# Side-chain swaps in a minibinder against Giardia tubulin-specific chaperone A

The surface covered by the binder was a helical face of tubulin-specific chaperone A from Giardia intestinalis, where nonpolar side chains lay among charged ones. The 89-residue minibinder met it with helix 1, helix 4 and a C-terminal tail. All structures and binding effects described here were computed, and none was measured.

Target sequence: MTGSILQRAKAYEAVLVAELREIDKDAKYLQVCQRKYGDIMNIPIEHLQREFEARKALLKLLHKTIALIKDSPPCAREIWAEFEAASKEIY

Starting binder: PLDEFFEEFIEFVRRLADEGVGDIDRETVVDVFEKFQEKYERGEEDPEDVEEIIRELLVKLLKNAPEEVIVVLAIMFKYARRRVPPFED

Predicted starting complex, target first:
């Protein structure tokens, strides 16, 4: 049970890291468009910035969650439930 | 959330129309926005309705917008979905 939750947590970590890299790539494209089309591109740029910061916060929370599960394996379900609740506050 | 994204997306499209970027039709944008506002004010928060409205805007914009603008709109839509982890194991 703890191993299944921990495996899921680590899979989600990989997803968040990949999404952060994708946002960085898209942000660079938007910066190129900003040079051509001007400050109107700030709207999508700021949107991606918010998406980036939310995922960073979620990843930080996930790292804490993984560490807590490893420290108290029998409590893994409760710790994971707290992560799920806290992640809703980020979105 | 999708509501917040929709407001940002529509604002961006409105600004594009205002500045004449990509020959975007202001009346089309206003019409689509008004239809969505009517549904939203009725308290119907169906994510599929928001996605359909955005898709409708994208289809109309694709006819006249430069490729870069189309890519930007697609990027915004890519991040429209909620990114909260699944709560069911």
């Amino acid at each position: 049970m703890t191993g299944s939750i921990l495996q899921r947590a680590k899979a989600y970590e990989a997803v968040l890291v990949a999404e952060l890299r994708e946002i960085d790539k898209d942000a660079k494209y938007l910066q190129v468009c900003q040079r051509k089309y001007g400050d109107i591109m700030n709207i999508p740029i700021e949107h991606l910035q918010r998406e980036f910061e939310a995922r960073k916060a979620l990843l930080k929370l996930l790292h804490k969650t993984i560490a807590l599960i490893k420290d108290s394996p029998p409590c893994a379900r409760e710790i994971w439930a707290e992560f799920e609740a806290a992640s809703k506050e980020i979105y | 959330p999708l509501d917040e994204f929709f407001e940002e997306f529509i604002e961006f499209v409105r600004r594009l129309a205002d500045e004449g970027v990509g020959d975007i039709d202001r009346e089309t944008v206003v019409d689509v926005f008004e239809k969505f506002q009517e549904k939203y004010e009725r308290g119907e928060e169906d994510p599929e309705d928001v996605e359909e409205i955005i898709r409708e805007l994208l289809v109309k914009l694709l006819k006249n917008a430069p490729e870069e603008v189309i890519v930007v709109l697609a990027i915004m839509f890519k991040y429209a979905r909620r990114r909260v982890p699944p709560f069911e194991d």

In each round, a script made swaps in the baseline, the best design up to that point.

## Round 1: P85R + F87K

In the binder's tail, P85 rested on target Y12, and F87 on target E84 and K88. In terms of predicted binding, the swaps left the binder on par with the baseline, which was kept. R85 only grazed target Y12 and K87 found no lasting partner, suggesting that the original tail contacts contributed little.

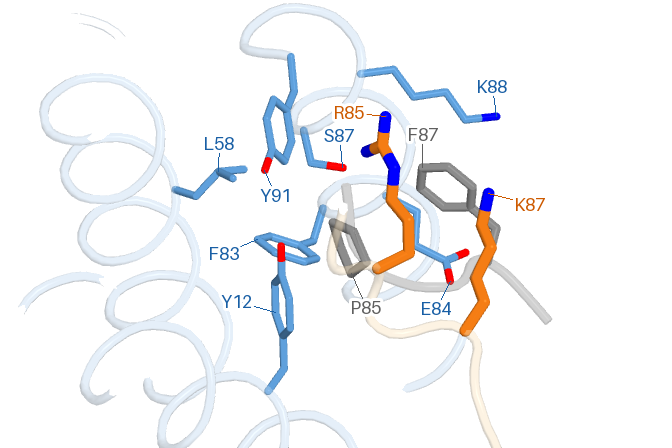
P85R + F87K near target Y12, E84 and K88, with old side chains gray, new ones orange and target residues blue. Dashes in these pictures mark polar contacts in a single prediction; the description keeps to bonds found in a majority of the models.

## Round 2: V84E + F87K

Tail residue V84 brushed target Y12, while F87 lay against target E84 and K88. The pair had no appreciable effect on predicted binding and was dropped. The new glutamate stayed at the margin and the lysine again made no stable contact, so the binder's F87 ring appeared dispensable.

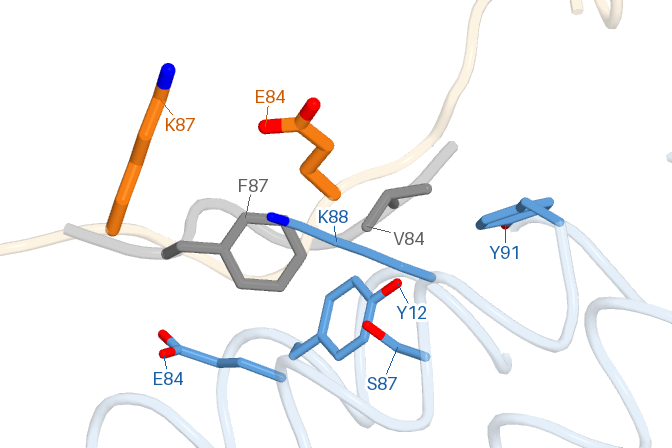
V84E + F87K beside target Y12, E84 and K88.

## Round 3: F12Y + E19D

On binder helix 1, F12 nestled among target I40, M41, I43 and P44, and binder E19 skimmed I40. The prediction was a worse binder, and the baseline stood. The tyrosine lost target M41, while the aspartate remained peripheral. A hydroxyl may suit this nonpolar patch poorly, though neither swap was tested alone.

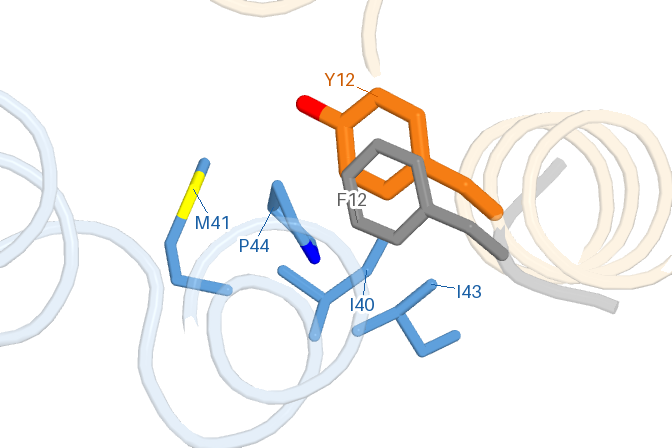
F12Y with target I40, M41, I43 and P44.

## Round 4: P66R + Y79F

Binder loop residue P66 grazed target Y37. On helix 4, Y79 contacted target I23, L48 and E51 and hydrogen-bonded to D26. Predicted affinity was roughly maintained, so the baseline stayed. F79 gave up the hydrogen bond but kept most of the packing, and R66 approached the similarly charged target K36. The hydroxyl at position 79 seemed inessential.

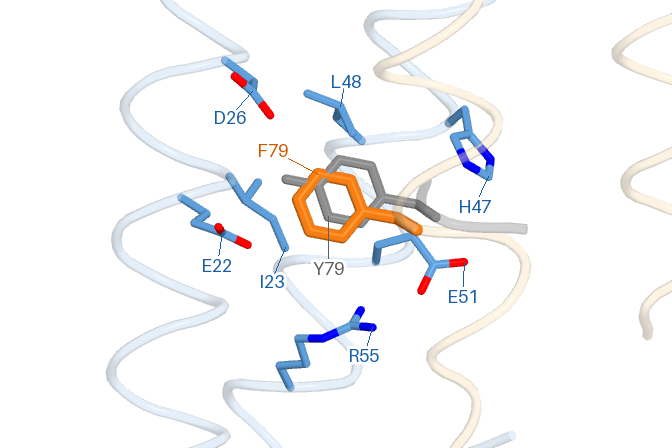
Y79F among target E22, I23, D26, L48 and E51.

## Round 5: L16Q + D89E

L16 on binder helix 1 leaned on target I40, whereas the terminal D89 had no regular partner. In the modelled complex, the variant bound far less favorably than the baseline and was discarded. Q16 still reached target I40, and E89 remained unengaged. The likelier cause was the polar amide placed against a hydrocarbon side chain that could not satisfy its hydrogen bonds.

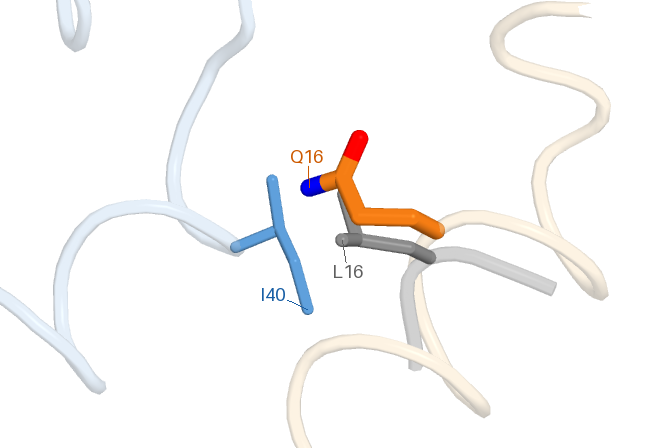
L16Q next to target I40.

## Round 6: F12E + R15Y

Binder F12 covered target I40, M41, I43 and P44, and R15, a helical turn away, also touched I40. For binding the target, the variant was predicted to be inferior to the baseline, which was retained. Neither new side chain held a contact. Replacing a phenyl ring with a carboxylate, which is costly to bury, probably loosened helix 1 from this patch.

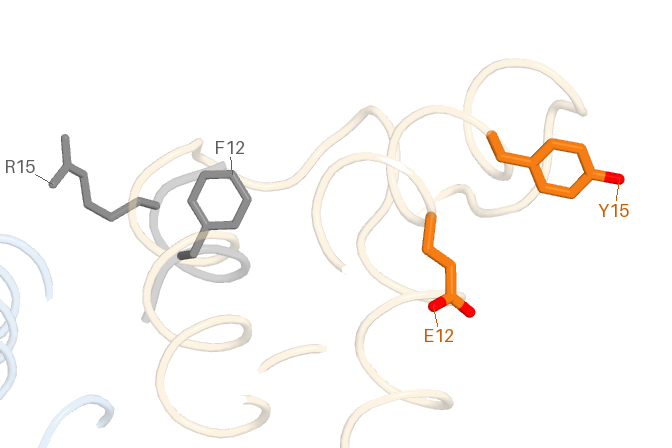
F12E + R15Y, with the old binder laid onto the new pose and no target residue near enough to draw.

## Round 7: E11V + E68L + I75Y

Binder E11 on helix 1 skimmed target I43. On helix 4, E68 formed a salt bridge with target K36 and a hydrogen bond with Y37, while I75 sat against target D26 and L48. The computed effect was strongly unfavorable, and the swaps were rejected. The binder could not be placed reliably, leaving its new contacts unknown. Loss of the glutamate's polar bonds and crowding at position 75 were both plausible causes.

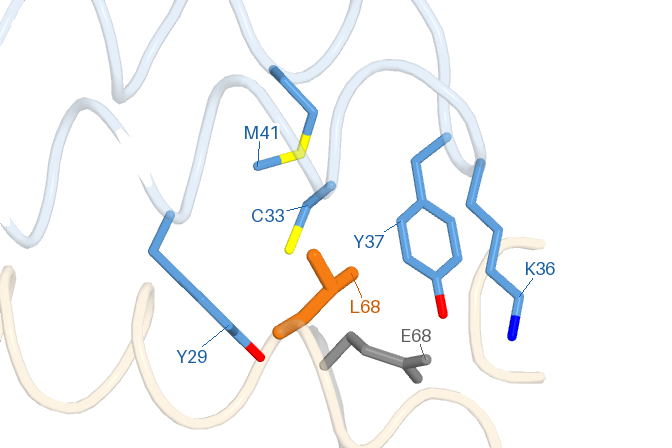
E68L with target C33, K36 and Y37.

## Round 8: E8N + R15Y + E19Y

On binder helix 1, E8 hydrogen-bonded to target H47 and paired with R50. Binder R15 and, faintly, E19 touched target I40. The prediction showed essentially no change in binding, and the baseline remained. N8 only brushed the target, but both tyrosines met target I40, and binder E4 took up a salt bridge with target R50. These gains may have offset the loss.

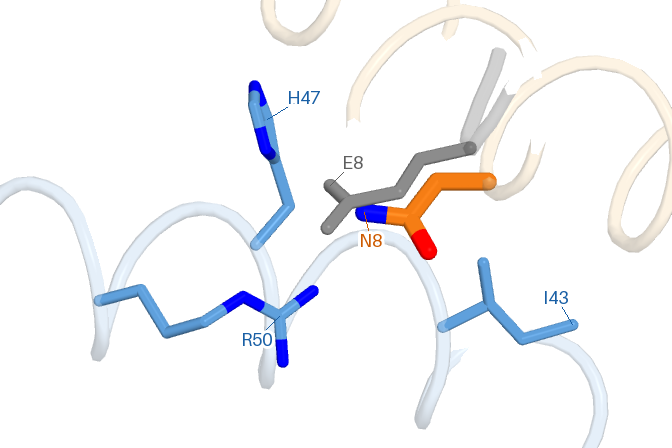
E8N near target I43, H47 and R50.

## Round 9: R83Y + P85V

In the tail, R83 formed a salt bridge with target E19, touched Y91 and lay near the positive R55. Binder P85 rested on target Y12. Computed affinity held near the baseline's, and neither swap was kept. Y83 made only glancing contacts and V85 none that lasted. Relief of charge repulsion may have balanced the lost salt bridge.

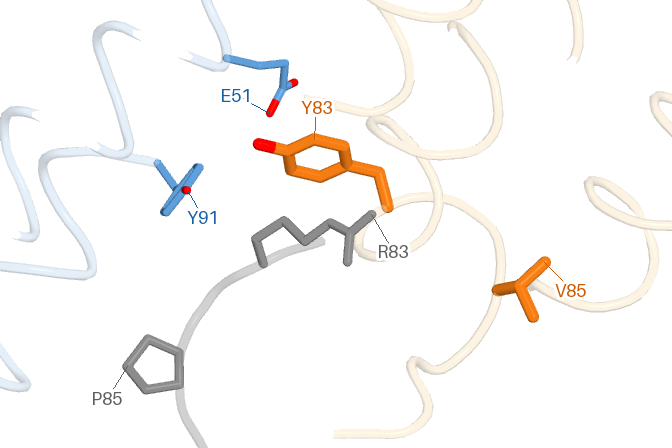
R83Y + P85V near target E51 and Y91, with the old binder laid onto the new pose.

## Round 10: V69F + R83D + P86H

V69 on binder helix 4 touched target Y37. In the tail, R83 engaged target E19 and Y91, and P86 was free. The modelled variant bound about as favorably as the baseline and was set aside. F69 extended to target M41 and H86 hydrogen-bonded to target E84, but D83 lost the salt bridge and binder F12 lost M41. Contacts seemed to have been traded without net benefit.

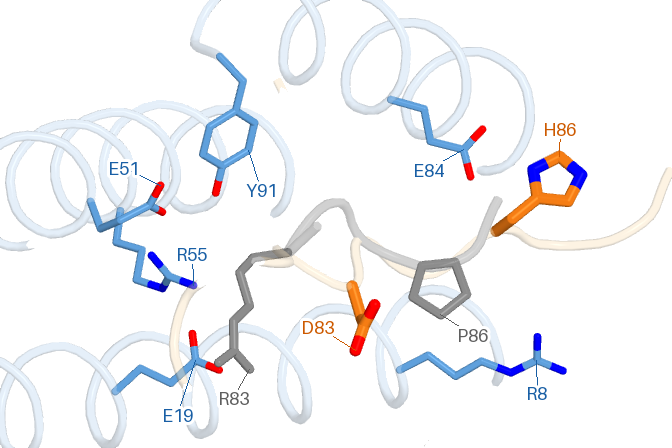
R83D + P86H with target E19, R55, E84 and Y91.

## Round 11: V84F + P86Q

Tail residue V84 scarcely reached target Y12, and P86 had no stable partner. In predicted binding, the variant was on par with the baseline, which stayed. F84 settled against target Y91, and Q86 grazed target R8. Extra packing in a presumably mobile tail appeared to be worth little.

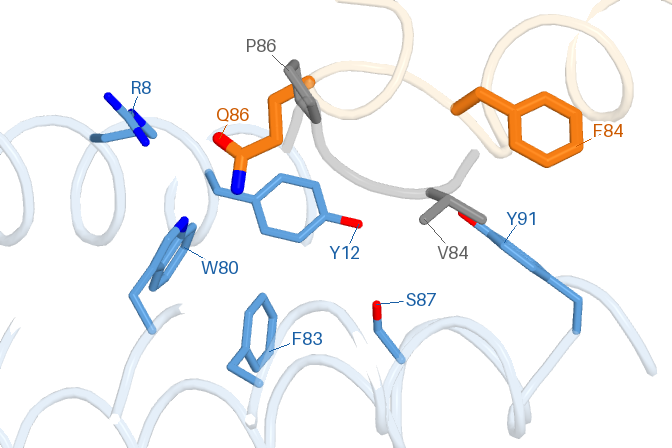
V84F + P86Q near target R8, Y12 and Y91.

## Round 12: E11D + P85R + E88R

Binder E11 on helix 1 brushed target I43. In the tail, P85 lay on target Y12, and E88 skimmed target E84. No real effect on binding was predicted, and the swaps were dropped. D11 and R85 made only faint contacts, and R88 had no steady one, so the charge changes were probably too exposed to matter.

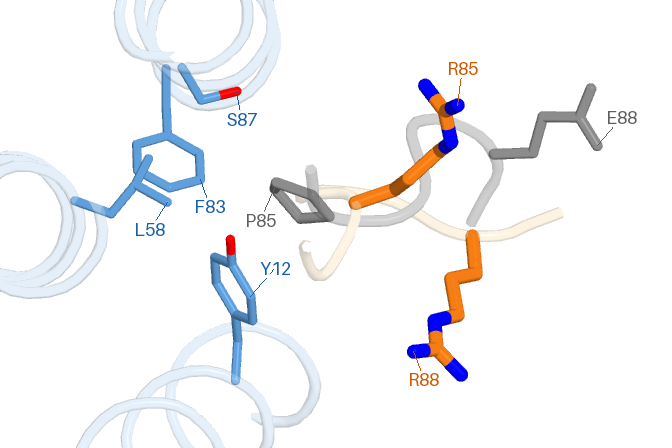
P85R + E88R beside target Y12, L58, F83 and S87.

## Round 13: E11R + L16M

On binder helix 1, E11 lay at the edge of target I43, and L16 pressed on I40. Expected affinity was about maintained, leaving the baseline in place. R11 came near the positive target R50, and M16 touched I40 only lightly. Unlike glutamine, methionine kept position 16 nonpolar, which may explain why it was tolerated.

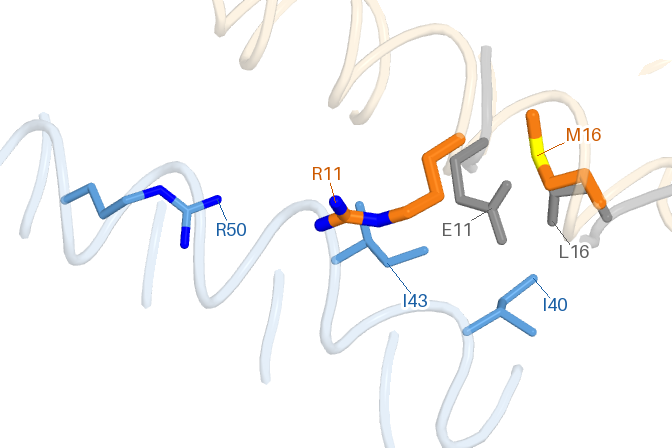
E11R + L16M with target I40, I43 and R50.

## Round 14: E8Y + V69Y

Binder E8 on helix 1 made polar bonds to target H47 and R50, and V69 on helix 4 touched target Y37. In the computed complex, the variant bound more favorably than the baseline and replaced it.

Y8 spread across target I43, E46, H47 and R50, while binder E4 supplied a salt bridge to R50. Y69 covered target Y37, I40 and M41. Broader packing from both helices probably helped. The earlier neutral variant containing V69F suggested that a ring at position 69 was not enough, but neither tyrosine was isolated.

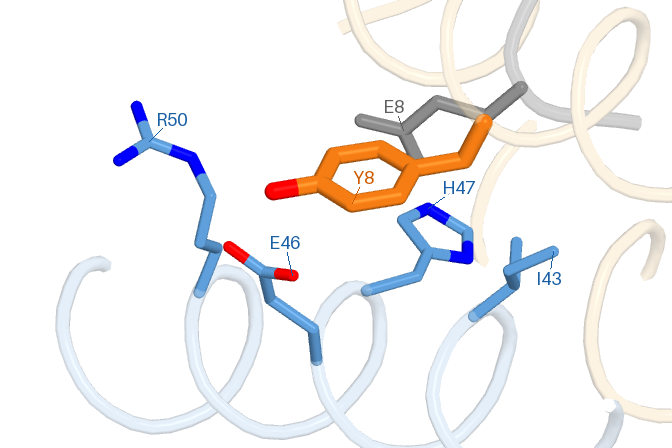
E8Y with target I43, E46, H47 and R50.

## Round 15: Y8H + R15Y + P86S

Binder Y8 lay across target I43, E46, H47 and R50. R15 now paired with target D39 besides touching I40 and I43, and tail residue P86 met target Y12 and W80. The prediction was a far worse binder, so the baseline was kept.

H8 hydrogen-bonded to target H47 and R50 but no longer covered I43 or E46. Y15 lost the salt bridge, and the S86 backbone bonded to target R8. The smaller ring may have cost useful packing, although the other swaps could have shared in the decline.

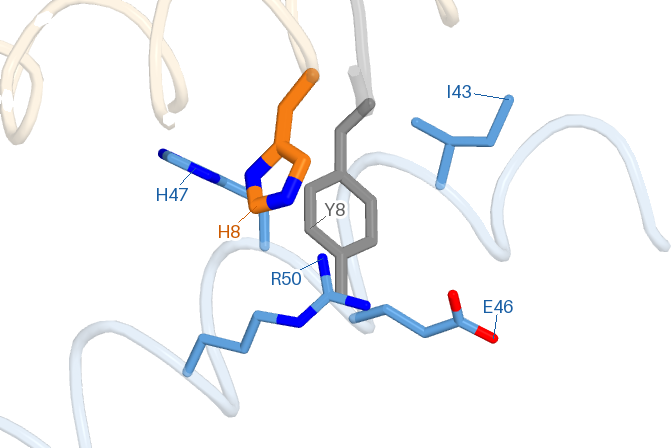
Y8H beside target I43, E46, H47 and R50.

## Round 16: K39L + Y79N + P86L

K39 on binder helix 2 had no lasting target contact. Y79 touched target I23, L48 and E51 and hydrogen-bonded to D26, while P86 rested on target Y12 and W80. In terms of predicted binding, the variant was superior and became the baseline.

N79 kept the bond to target D26 and the contact with L48, and added a backbone hydrogen bond to R55. Neither leucine engaged the target, but binder P85 settled onto target Y12 and V15. A compact polar residue may have fitted the charged surroundings of position 79 better, though indirect effects of the leucines could not be excluded.

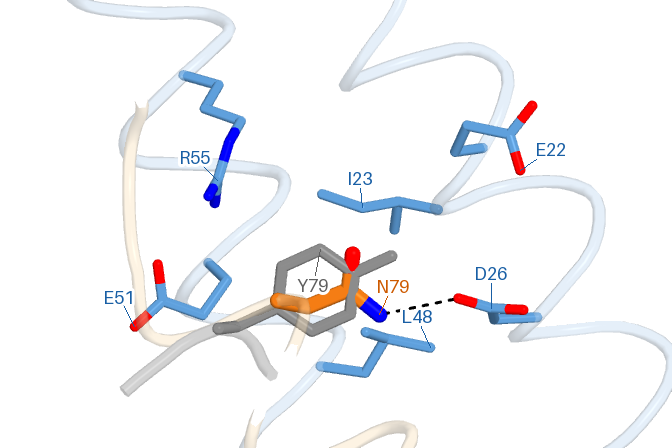
Y79N among target I23, D26, L48, E51 and R55.

## Round 17: P66W + M76L

Binder P66, in the loop before helix 4, now lay against target Y37, and M76 touched target P44 and H47. Predicted affinity fell sharply relative to the baseline, and the pair was discarded. Both new residues kept the same partners, so their contacts did not explain the drop. Elsewhere, binder P1, E4 and E19 lost packing, perhaps reflecting a shift caused by the bulky tryptophan or branched leucine.

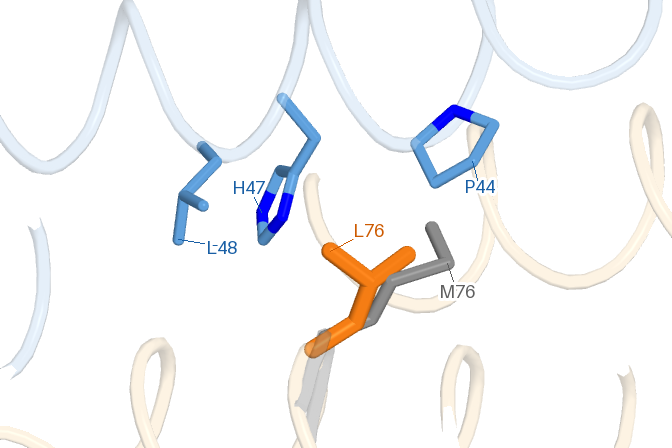
M76L near target P44, H47 and L48.

## Round 18: Y8W + L16D

On binder helix 1, Y8 covered target I43, E46, H47 and R50, and L16 leaned on I40. The modelled variant bound far less favorably than the baseline and was rejected. D16 lost contact, while W8 moved onto target I40, M41, I43 and P44, hydrogen-bonding to the I40 backbone. As with L16Q, polarity at position 16 was a likely liability, and the larger ring may also have displaced the helix.

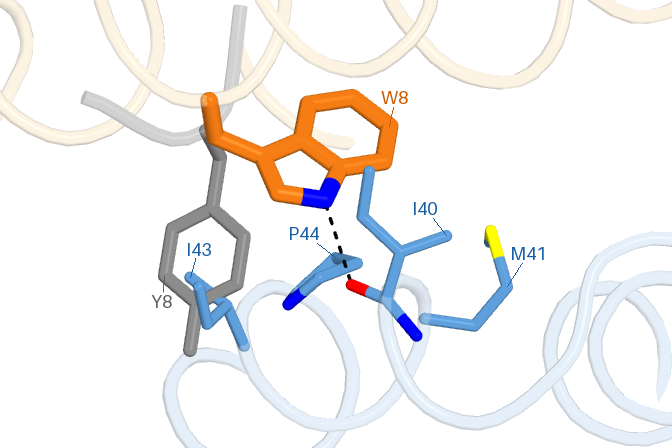
Y8W with target I40, M41, I43 and P44, the old binder laid onto the new pose.

## Final design: E8Y + K39L + V69Y + Y79N + P86L

The best design carried the swaps from rounds 14 and 16. It was predicted to bind far better than the start, with a confidently modelled interface.

Final binder: PLDEFFEYFIEFVRRLADEGVGDIDRETVVDVFEKFQELYERGEEDPEDVEEIIRELLVKLLKNAPEEYIVVLAIMFKNARRRVPLFED

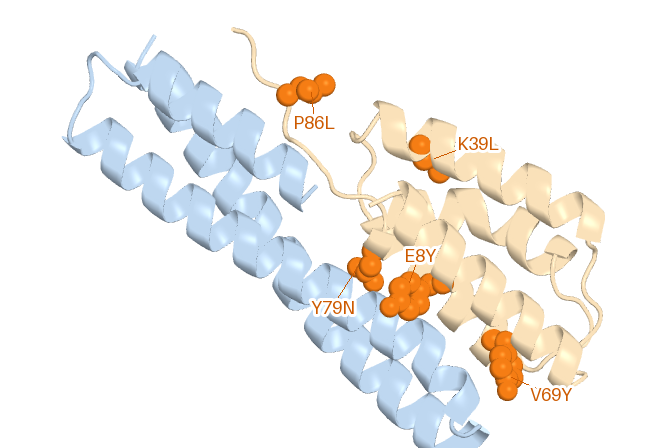
The whole final complex, with the target pale blue, the binder pale orange and side chains that differ from the start as orange spheres.

## What this target wants from a binder

Because swaps always came in groups, preferences at single positions remained inferences. On binder helix 1, the predictions favored nonpolar cover for target I40, I43 and P44, with phenylalanine at position 12 and leucine or methionine at 16. At position 8 they favored tyrosine lying across target I43, E46, H47 and R50, with binder E4 providing the countercharge.

On helix 4, the favored design placed Y69 over target Y37 and M41, and the small polar N79 by target D26 and R55. It retained nonpolar V71, V72, I75 and M76, flanked by salt bridges from E68 to target K36 and from K78 to target D26.

The predictions argued against polar or charged residues at binder positions 12 and 16, and urged caution with histidine or tryptophan at 8, tryptophan at 66, and changes at 68, 75 or 76. Swaps confined to the tail made little computed difference, suggesting that helices 1 and 4 carried the interface.